Engineer: The target is the probable chemoreceptor glutamine deamidase CheD from Halorhodospira halophila: MQLGAFRNRGVTVPDCLPGFGHINRYWDPEHQVFAAKILPGEFYVTRGNEMIVTTLGSCVSACVRDRRLGVGGMNHFMLPVRGGDPNHWEGDPLSTATRYGNHAMEQLINRVLALGGQRQELEVKLFGGGRVLAGVTDVGKRNIEFAESYVRTEGLRLIGRDLGGQYPRKVQYFPESGRARSKKLLRTRNDTVVRREEHYLHEIDEQPVSGDVDLF

The starting design is a 74-residue minibinder: NYWYIWDGDADRPRPVYDDDDFDQYDYQLDYFRRQINFDRRDFKAFIRYLRARGLDPFNYSPEEAYRMFLRFLQ

Folding the sequences together gives this model.
């Protein structure tokens, strides 16, 4: 069995939009579409027929598209917990947590708008926020509180959600059609999702807020 | 296991049954994809090959599992 025979089917991954060259992208034969896999702290936006995939523990993903153009994307974020209540999002607009969450949402939304999207045409789906991290702290619930409040306060159209629970999720999003798919990962035999999210949380708690964003 | 699917403006998702349990190995899949390009079907075949021999990818470091994968592809 030759390595080249399995890897090279003559398929070239199309160029992504500027700024997303670091995103892992590949052909998905099951869905007959190119896919982009995003990790905690990443987001991806496309105007093409692509699928965006992530695995969520306590993090939340917002899936955003302009329903008229079929342009959209997905993020993957968690609020830092240092210096605040780890179980409850307090809603303080000046807090590190709120500023970080606003940045994650605005990076995604601003790229959709930059591609010609209009705010009144945006639709949103929210996924994740499971209680999967160790200990008594439910950071997933805190992330959900932020995400739902953001969508409500900004007047965005929330048209689907799958939030909470005590399990990780795999999410697939198709910005062109607006289709989203969510699958519970009930048979996790290692702590990979948890370790990834714990590492991410540690990094964002240690760094000053990189999420200061000029509102447009 | 089920995929829950949101199409259009539907209030509730549509469930679709899925007995595929390969998603549990996404960490290994992600590690392999950073090293080389390959078809997900090759990864599924590799997992089935290990199962047939009584081996579990979780018992190996990502680097060890990757080397086993390369040998399997040969």
């Amino acid at each position: 069995m030759q390595l080249g025979a399995f890897r090279n089917r003559g398929v070239t991954v199309p160029d992504c939009l500027p700024g997303f060259g670091h995103i892992n992208r590949y052909w998905d034969p099951e869905h007959q579409v190119f896919a982009a896999k995003i990790l905690p702290g990443e987001f991806y936006v496309t105007r093409g027929n692509e699928m965006i995939v992530t695995t969520l523990g306590s993090c939340v993903s917002a899936c955003v598209r302009d329903r008229r153009l079929g342009v959209g994307g997905m993020n993957h974020f968690m609020l830092p917990v240092r210096g605040g209540d780890p179980n409850h999002w307090e809603g303080d607009p000046l807090s590190t947590a709120t500023r970080y969450g606003n940045h994650a949402m605005e990076q995604l939304i601003n790229r959709v708008l930059a591609l010609g999207g209009q705010r009144q045409e945006l639709e949103v789906k929210l996924f994740g926020g499971g209680r999967v991290l160790a200990g008594v702290t439910d950071v997933g619930k805190r992330n959900i509180e932020f995400a739902e409040s953001y969508v409500r306060t900004e007047g965005l159209r929330l048209i689907g959600r799958d939030l909470g629970g005590q399990y990780p999720r795999k999410v697939q999003y198709f910005p062109e059609s607006g289709r989203a798919r969510s699958k519970k990962l009930l048979r996790t035999r290692n702590d990979t999702v948890v370790r990834r999210e714990e590492h991410y949380l540690h990094e964002i708690d240690e760094q000053p807020v990189s999420g200061d964003v000029d509102l447009f | 296991n089920y995929w829950y699917i949101w199409d259009g403006d539907a209030d509730r998702p549509r469930p679709v049954y899925d007995d595929d349990d390969f998603d549990q190995y996404d960490y290994q899949l992600d590690y392999f994809r950073r090293q080389i390009n390959f078809d997900r079907r090759d990864f599924k075949a590799f997992i089935r090959y290990l199962r047939a021999r009584g081996l579990d990818p979780f018992n190996y470091s990502p680097e060890e599992a990757y080397r086993m994968f390369l040998r399997f592809l040969q």

How does it sit?

Analyst: All structures and outcomes here are computed, not measured. The binder's first strand pairs with the target's strand at Ala180 and Ser182. Binder aspartates form salt bridges with target Lys37, Lys170, Arg179, Lys183, Arg189 and Arg196.

Engineer: Call the best design so far the template. The first step mutates binder Asp7 to Tyr, Ile36 to Gln and Asp42 to Trp. Asp7 pairs with target Arg179, Ile36 has no lasting contact, and Asp42 grazes target Arg7. Would binding be better or worse?

Analyst: Neither, it is predicted to be similar, so the template stays. Tyr7 rests against target Arg179 and Gln36 against target Phe6, while Trp42 finds no partner. New packing may offset the lost salt bridge.

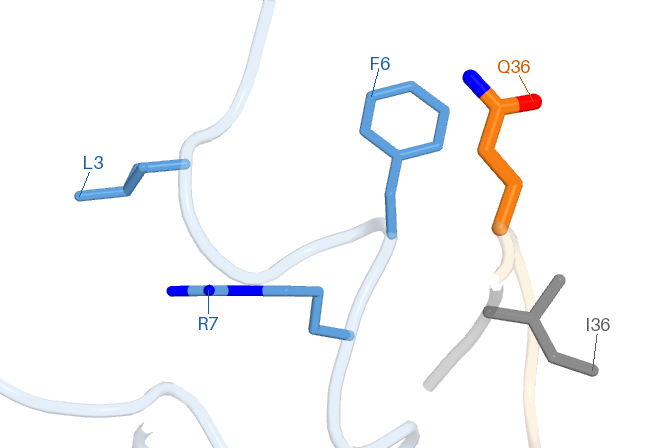
Binder Ile36 to Gln near target Leu3, Phe6 and Arg7, with the old side chain gray, the new one orange and target residues blue. In every panel, a dashed line is a polar contact in that particular model; the text counts only contacts that most of the models share.

Engineer: Binder Asp21 has no stable contact, and Tyr27 lies against target Thr192 and Arg196. Does mutating Asp21 to Glu and Tyr27 to Glu compromise binding?

Analyst: No, it is a slight predicted improvement and becomes the template. Glu21 stays free, while Glu27 keeps target Thr192 and forms a salt bridge with Arg196. An acid plausibly suits this basic patch, although binder Asp30 loses its bridges.

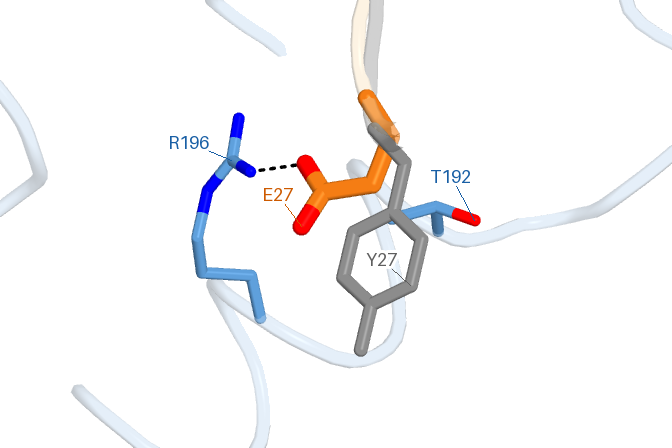
Binder Tyr27 to Glu beside target Thr192 and Arg196.

Engineer: Next are Tyr4 to Trp, Ile5 to Val and Leu29 to Phe. Tyr4's backbone pairs with target Ser182, Ile5 touches target Arg179 and Arg181, and Leu29 is unengaged. Would this variant bind less well?

Analyst: No, it is predicted to bind better, and all three carry forward. Both strand positions keep their contacts, and Phe29 reaches target Tyr26. Aromatic packing could explain the gain, but no mutation is isolated.

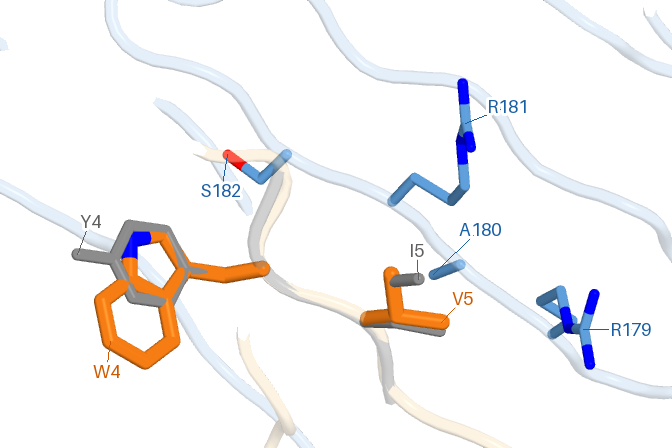
Binder Ile5 to Val and Tyr4 to Trp along target Arg179 through Ser182.

Engineer: Binder Glu27 touches target Thr192 and pairs with Arg196. Is binding better or worse after Glu27 to Asn?

Analyst: Neither, the prediction is similar, so Glu27 stays. Asn27 still touches target Thr192 and hydrogen-bonds to Arg196, suggesting that a neutral polar group suffices.

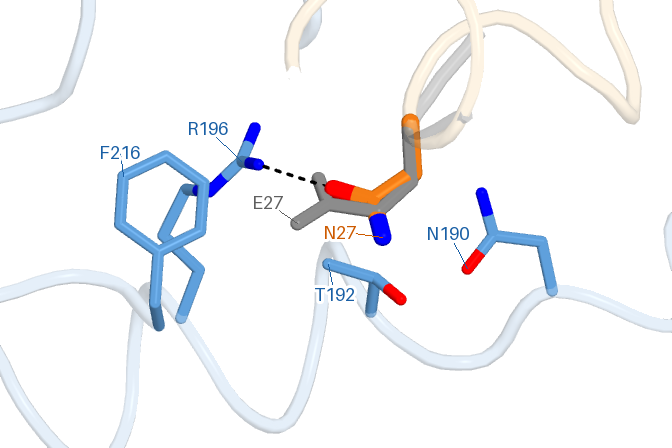
Binder Glu27 to Asn near target Thr192 and Arg196.

Engineer: Binder Ile36 now touches target Arg7, and Asp42 pairs with target Arg9. Do Ile36 to Ser and Asp42 to Trp compromise binding?

Analyst: Yes, predicted binding weakens, and neither is kept. Ser36's backbone bonds to target Arg7 and Trp42 meets target Phe6, but binder Phe29 leaves target Tyr26. Lost packing and the lost salt bridge may both matter. Trp42 also appeared in the neutral first step, so it cannot simply be blamed.

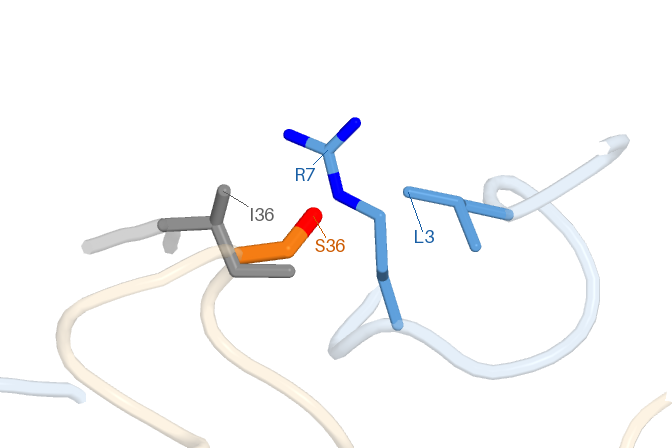
Binder Ile36 to Ser near target Leu3 and Arg7.

Engineer: Consider Asp9 to Arg, Arg14 to Val and Tyr66 to Phe. Asp9 brushes target Ile159, Arg14 sits near the like-charged target Arg179, and Tyr66 has no partner. Would this bind less well?

Analyst: No, about as well in the prediction, so the template stands. Arg9 and Val14 of the binder make no lasting contact, and Phe66 meets target Leu3. Any relief from repulsion may be cancelled by salt bridges lost at binder Asp7 and Glu27.

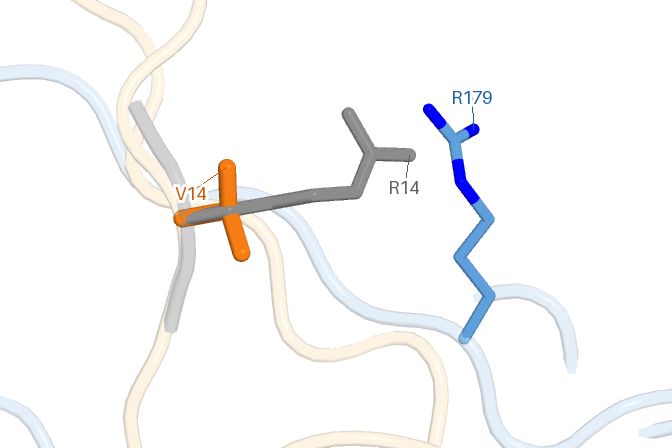
Binder Arg14 to Val near target Arg179.

Engineer: Binder Ala10 grazes target Ile159, and Asp26 pairs with target Lys170. Would binding be better or worse after Ala10 to Tyr and Asp26 to Gln?

Analyst: Worse, the prediction suggests, so both are dropped. Tyr10 reaches no further, and Gln26 reduces the salt bridge to a hydrogen bond. This basic surface probably prefers a charge at 26, though the mutations come together.

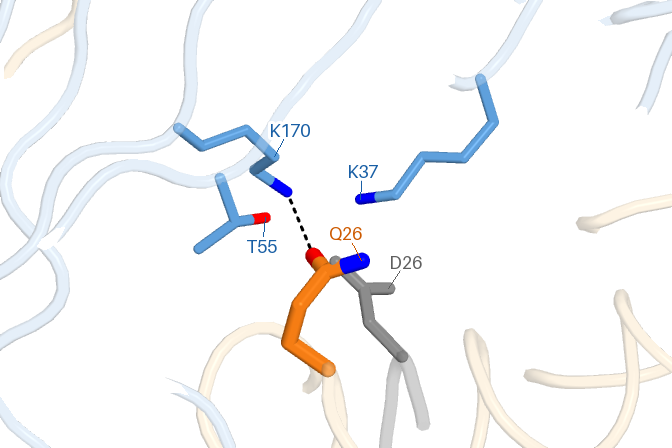
Binder Asp26 to Gln near target Lys37, Thr55 and Lys170.

Engineer: Now take Trp4 to Tyr, Trp6 to Ser and Asp56 to Gln. Trp4's backbone pairs with target Ser182, Trp6 lies across target Lys125, Phe127, Asp162, Ala180 and Ser182, and Asp56 bridges to target Arg189. Does this compromise binding?

Analyst: Yes, the predicted loss is large, and the template stays. The strand pairing survives and Tyr4 adds target Asp162, but Ser6 packs only against target Lys125, and Gln56 hardly reaches Arg189. Earlier templates tolerated Tyr4, so the missing indole at 6 is the likeliest cause, perhaps with the lost bridge.

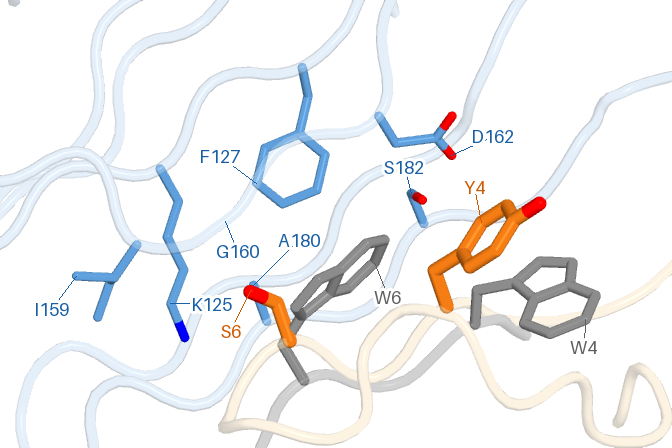
Binder Trp6 to Ser and Trp4 to Tyr near target Lys125, Phe127, Asp162 and Ser182.

Engineer: Binder Arg40 sits near another positive charge, target Lys170. Would the Arg40 to Tyr variant bind less well?

Analyst: No, it is predicted to bind slightly better and becomes the template. Tyr40 settles against target Tyr26, while binder Asp26 switches from target Lys170 to Lys37 and Arg196. This lone mutation probably helps by trading repulsion for aromatic packing.

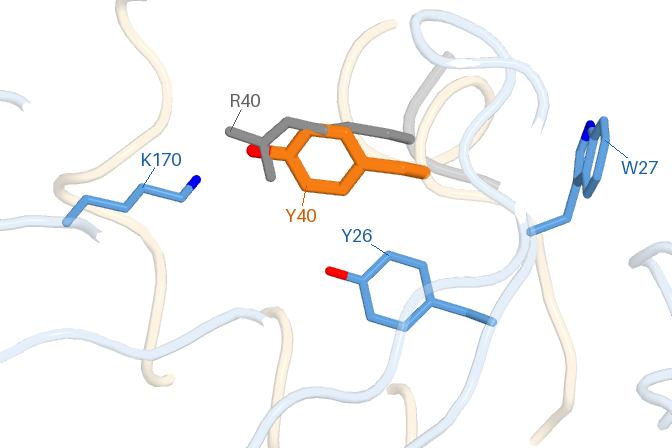
Binder Arg40 to Tyr near target Tyr26, Trp27 and Lys170.

Engineer: What about Phe22 to Asp, Gln24 to Pro and Phe29 to Glu? Phe22 is unengaged, Gln24 hydrogen-bonds to target Arg189 and Asn190, and Phe29 touches target Tyr26. Better or worse?

Analyst: Far worse, as modelled, and none is kept. The binder shifts, Asp22 only skims the target, Pro24 loses the hydrogen bonds, and Glu29 turns to target Thr192 and Arg196. Binder Asp23 also loses its salt bridges. Proline may distort the loop, compounding the lost aromatic contact.

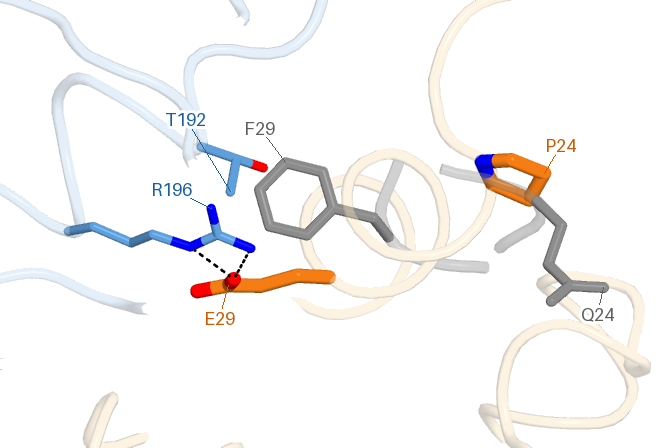
Binder Phe29 to Glu and Gln24 to Pro near target Thr192 and Arg196, with the old binder laid onto the new pose.

Engineer: Binder Gly8's backbone bonds to target Lys125, and Arg14 remains near target Arg179. Do Gly8 to Thr and Arg14 to Gly compromise binding?

Analyst: Yes, predicted binding falls sharply, so both are discarded. Thr8 bonds to the backbone of target Ser177 instead, and Gly14 has no target contact. The contacts hardly explain so large a loss. The loop may need glycine's flexibility, or glycine may destabilize the second strand.

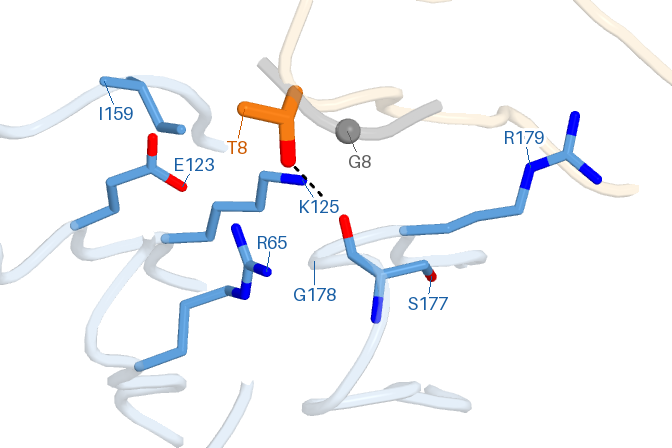
Binder Gly8 to Thr near target Lys125, Ser177 and Arg179.

Engineer: Binder Tyr25 hydrogen-bonds to target Arg189, and Leu73 leans on target Arg9. With Tyr25 to Trp and Leu73 to Gln, would it bind less well?

Analyst: Yes, less well by prediction, so the template holds. The pose moves, Trp25 merely brushes target Arg187, and Gln73 goes to target Met1. These contacts probably fail to replace the old ones.

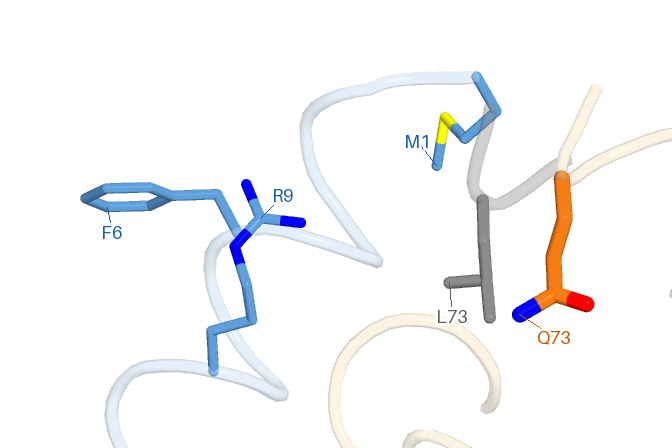
Binder Leu73 to Gln near target Met1, Phe6 and Arg9.

Engineer: Next come Phe58 to Leu, Asn59 to Lys and Ala65 to Leu. Only Phe58 has steady contacts, with target Arg189 and Asn190. Would binding be better or worse?

Analyst: Better, as predicted, and this becomes the template. Leu58 keeps only target Arg189, Lys59 and Leu65 remain unengaged, and binder Glu27 gains a hydrogen bond to target Thr192. The contacts do not clearly explain the gain, which might arise within the binder's fold.

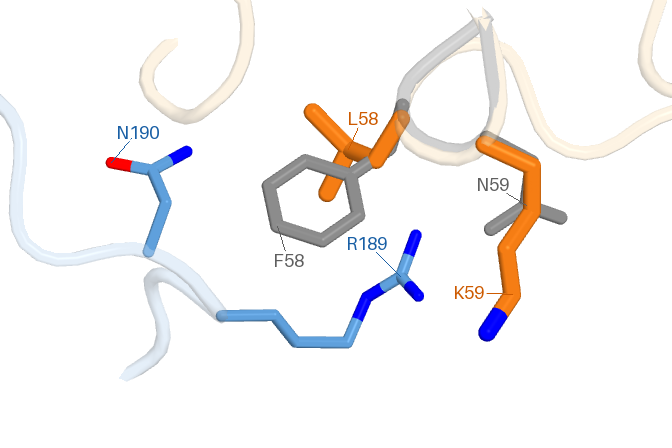
Binder Phe58 to Leu and Asn59 to Lys near target Arg189 and Asn190.

Engineer: Take Tyr25 to Asp, Ile36 to Gly and Tyr40 to Pro. Tyr25 now grazes target Arg189, Ile36 touches target Phe6, and Tyr40 meets target Tyr26 while pairing backbones with Trp27. Does this compromise binding?

Analyst: Yes, severely in the prediction, and none carries forward. Asp25 bonds to target Thr192, Gly36 loses contact, and Pro40 meets target Pro29. Proline cannot donate a backbone hydrogen bond, which may contribute alongside the lost packing and binder Gln24's lost contacts.

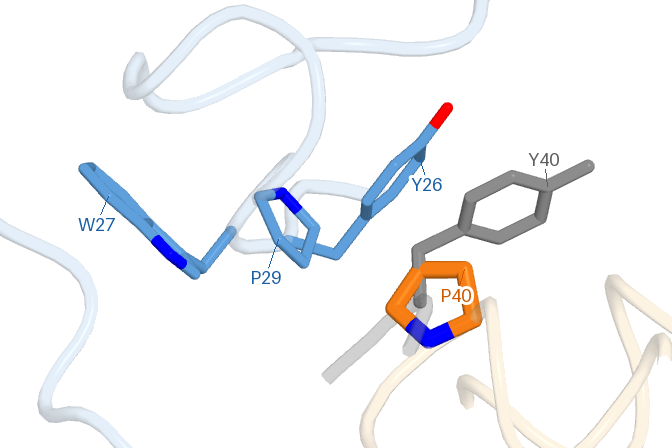
Binder Tyr40 to Pro near target Tyr26, Trp27 and Pro29.

Engineer: Which design is best overall?

Analyst: The one carrying Trp4, Val5, Glu21, Glu27, Phe29, Tyr40, Leu58, Lys59 and Leu65, predicted to bind far better than the start: NYWWVWDGDADRPRPVYDDDEFDQYDEQFDYFRRQINFDYRDFKAFIRYLRARGLDPLKYSPEELYRMFLRFLQ

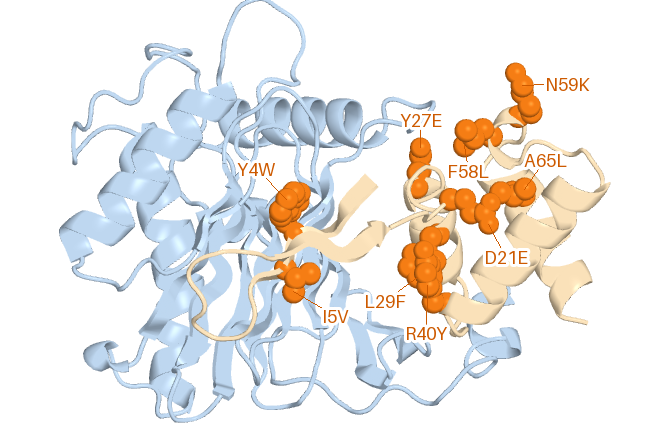
The final complex, with the target pale blue, the binder pale orange and side chains that differ from the start as orange spheres.

Engineer: What does this target want from a binder?

Analyst: The predictions favor a strand paired with target Ala180 and Ser182, with large aromatics at binder positions 3 and 6. They favor acids at binder 23, 26 and 30 facing the target's lysines and arginines, and a polar residue at 27, charged or not. Aromatics at binder 29 and 40 suit target Tyr26, while hydrophobic side chains at 36 and 73 meet target Phe6 and Arg9.

They disfavor shrinking binder Trp6, prolines at 24 or 40, and moving glycine from position 8 to 14. Those warnings come from combined mutations, so each position's share remains uncertain.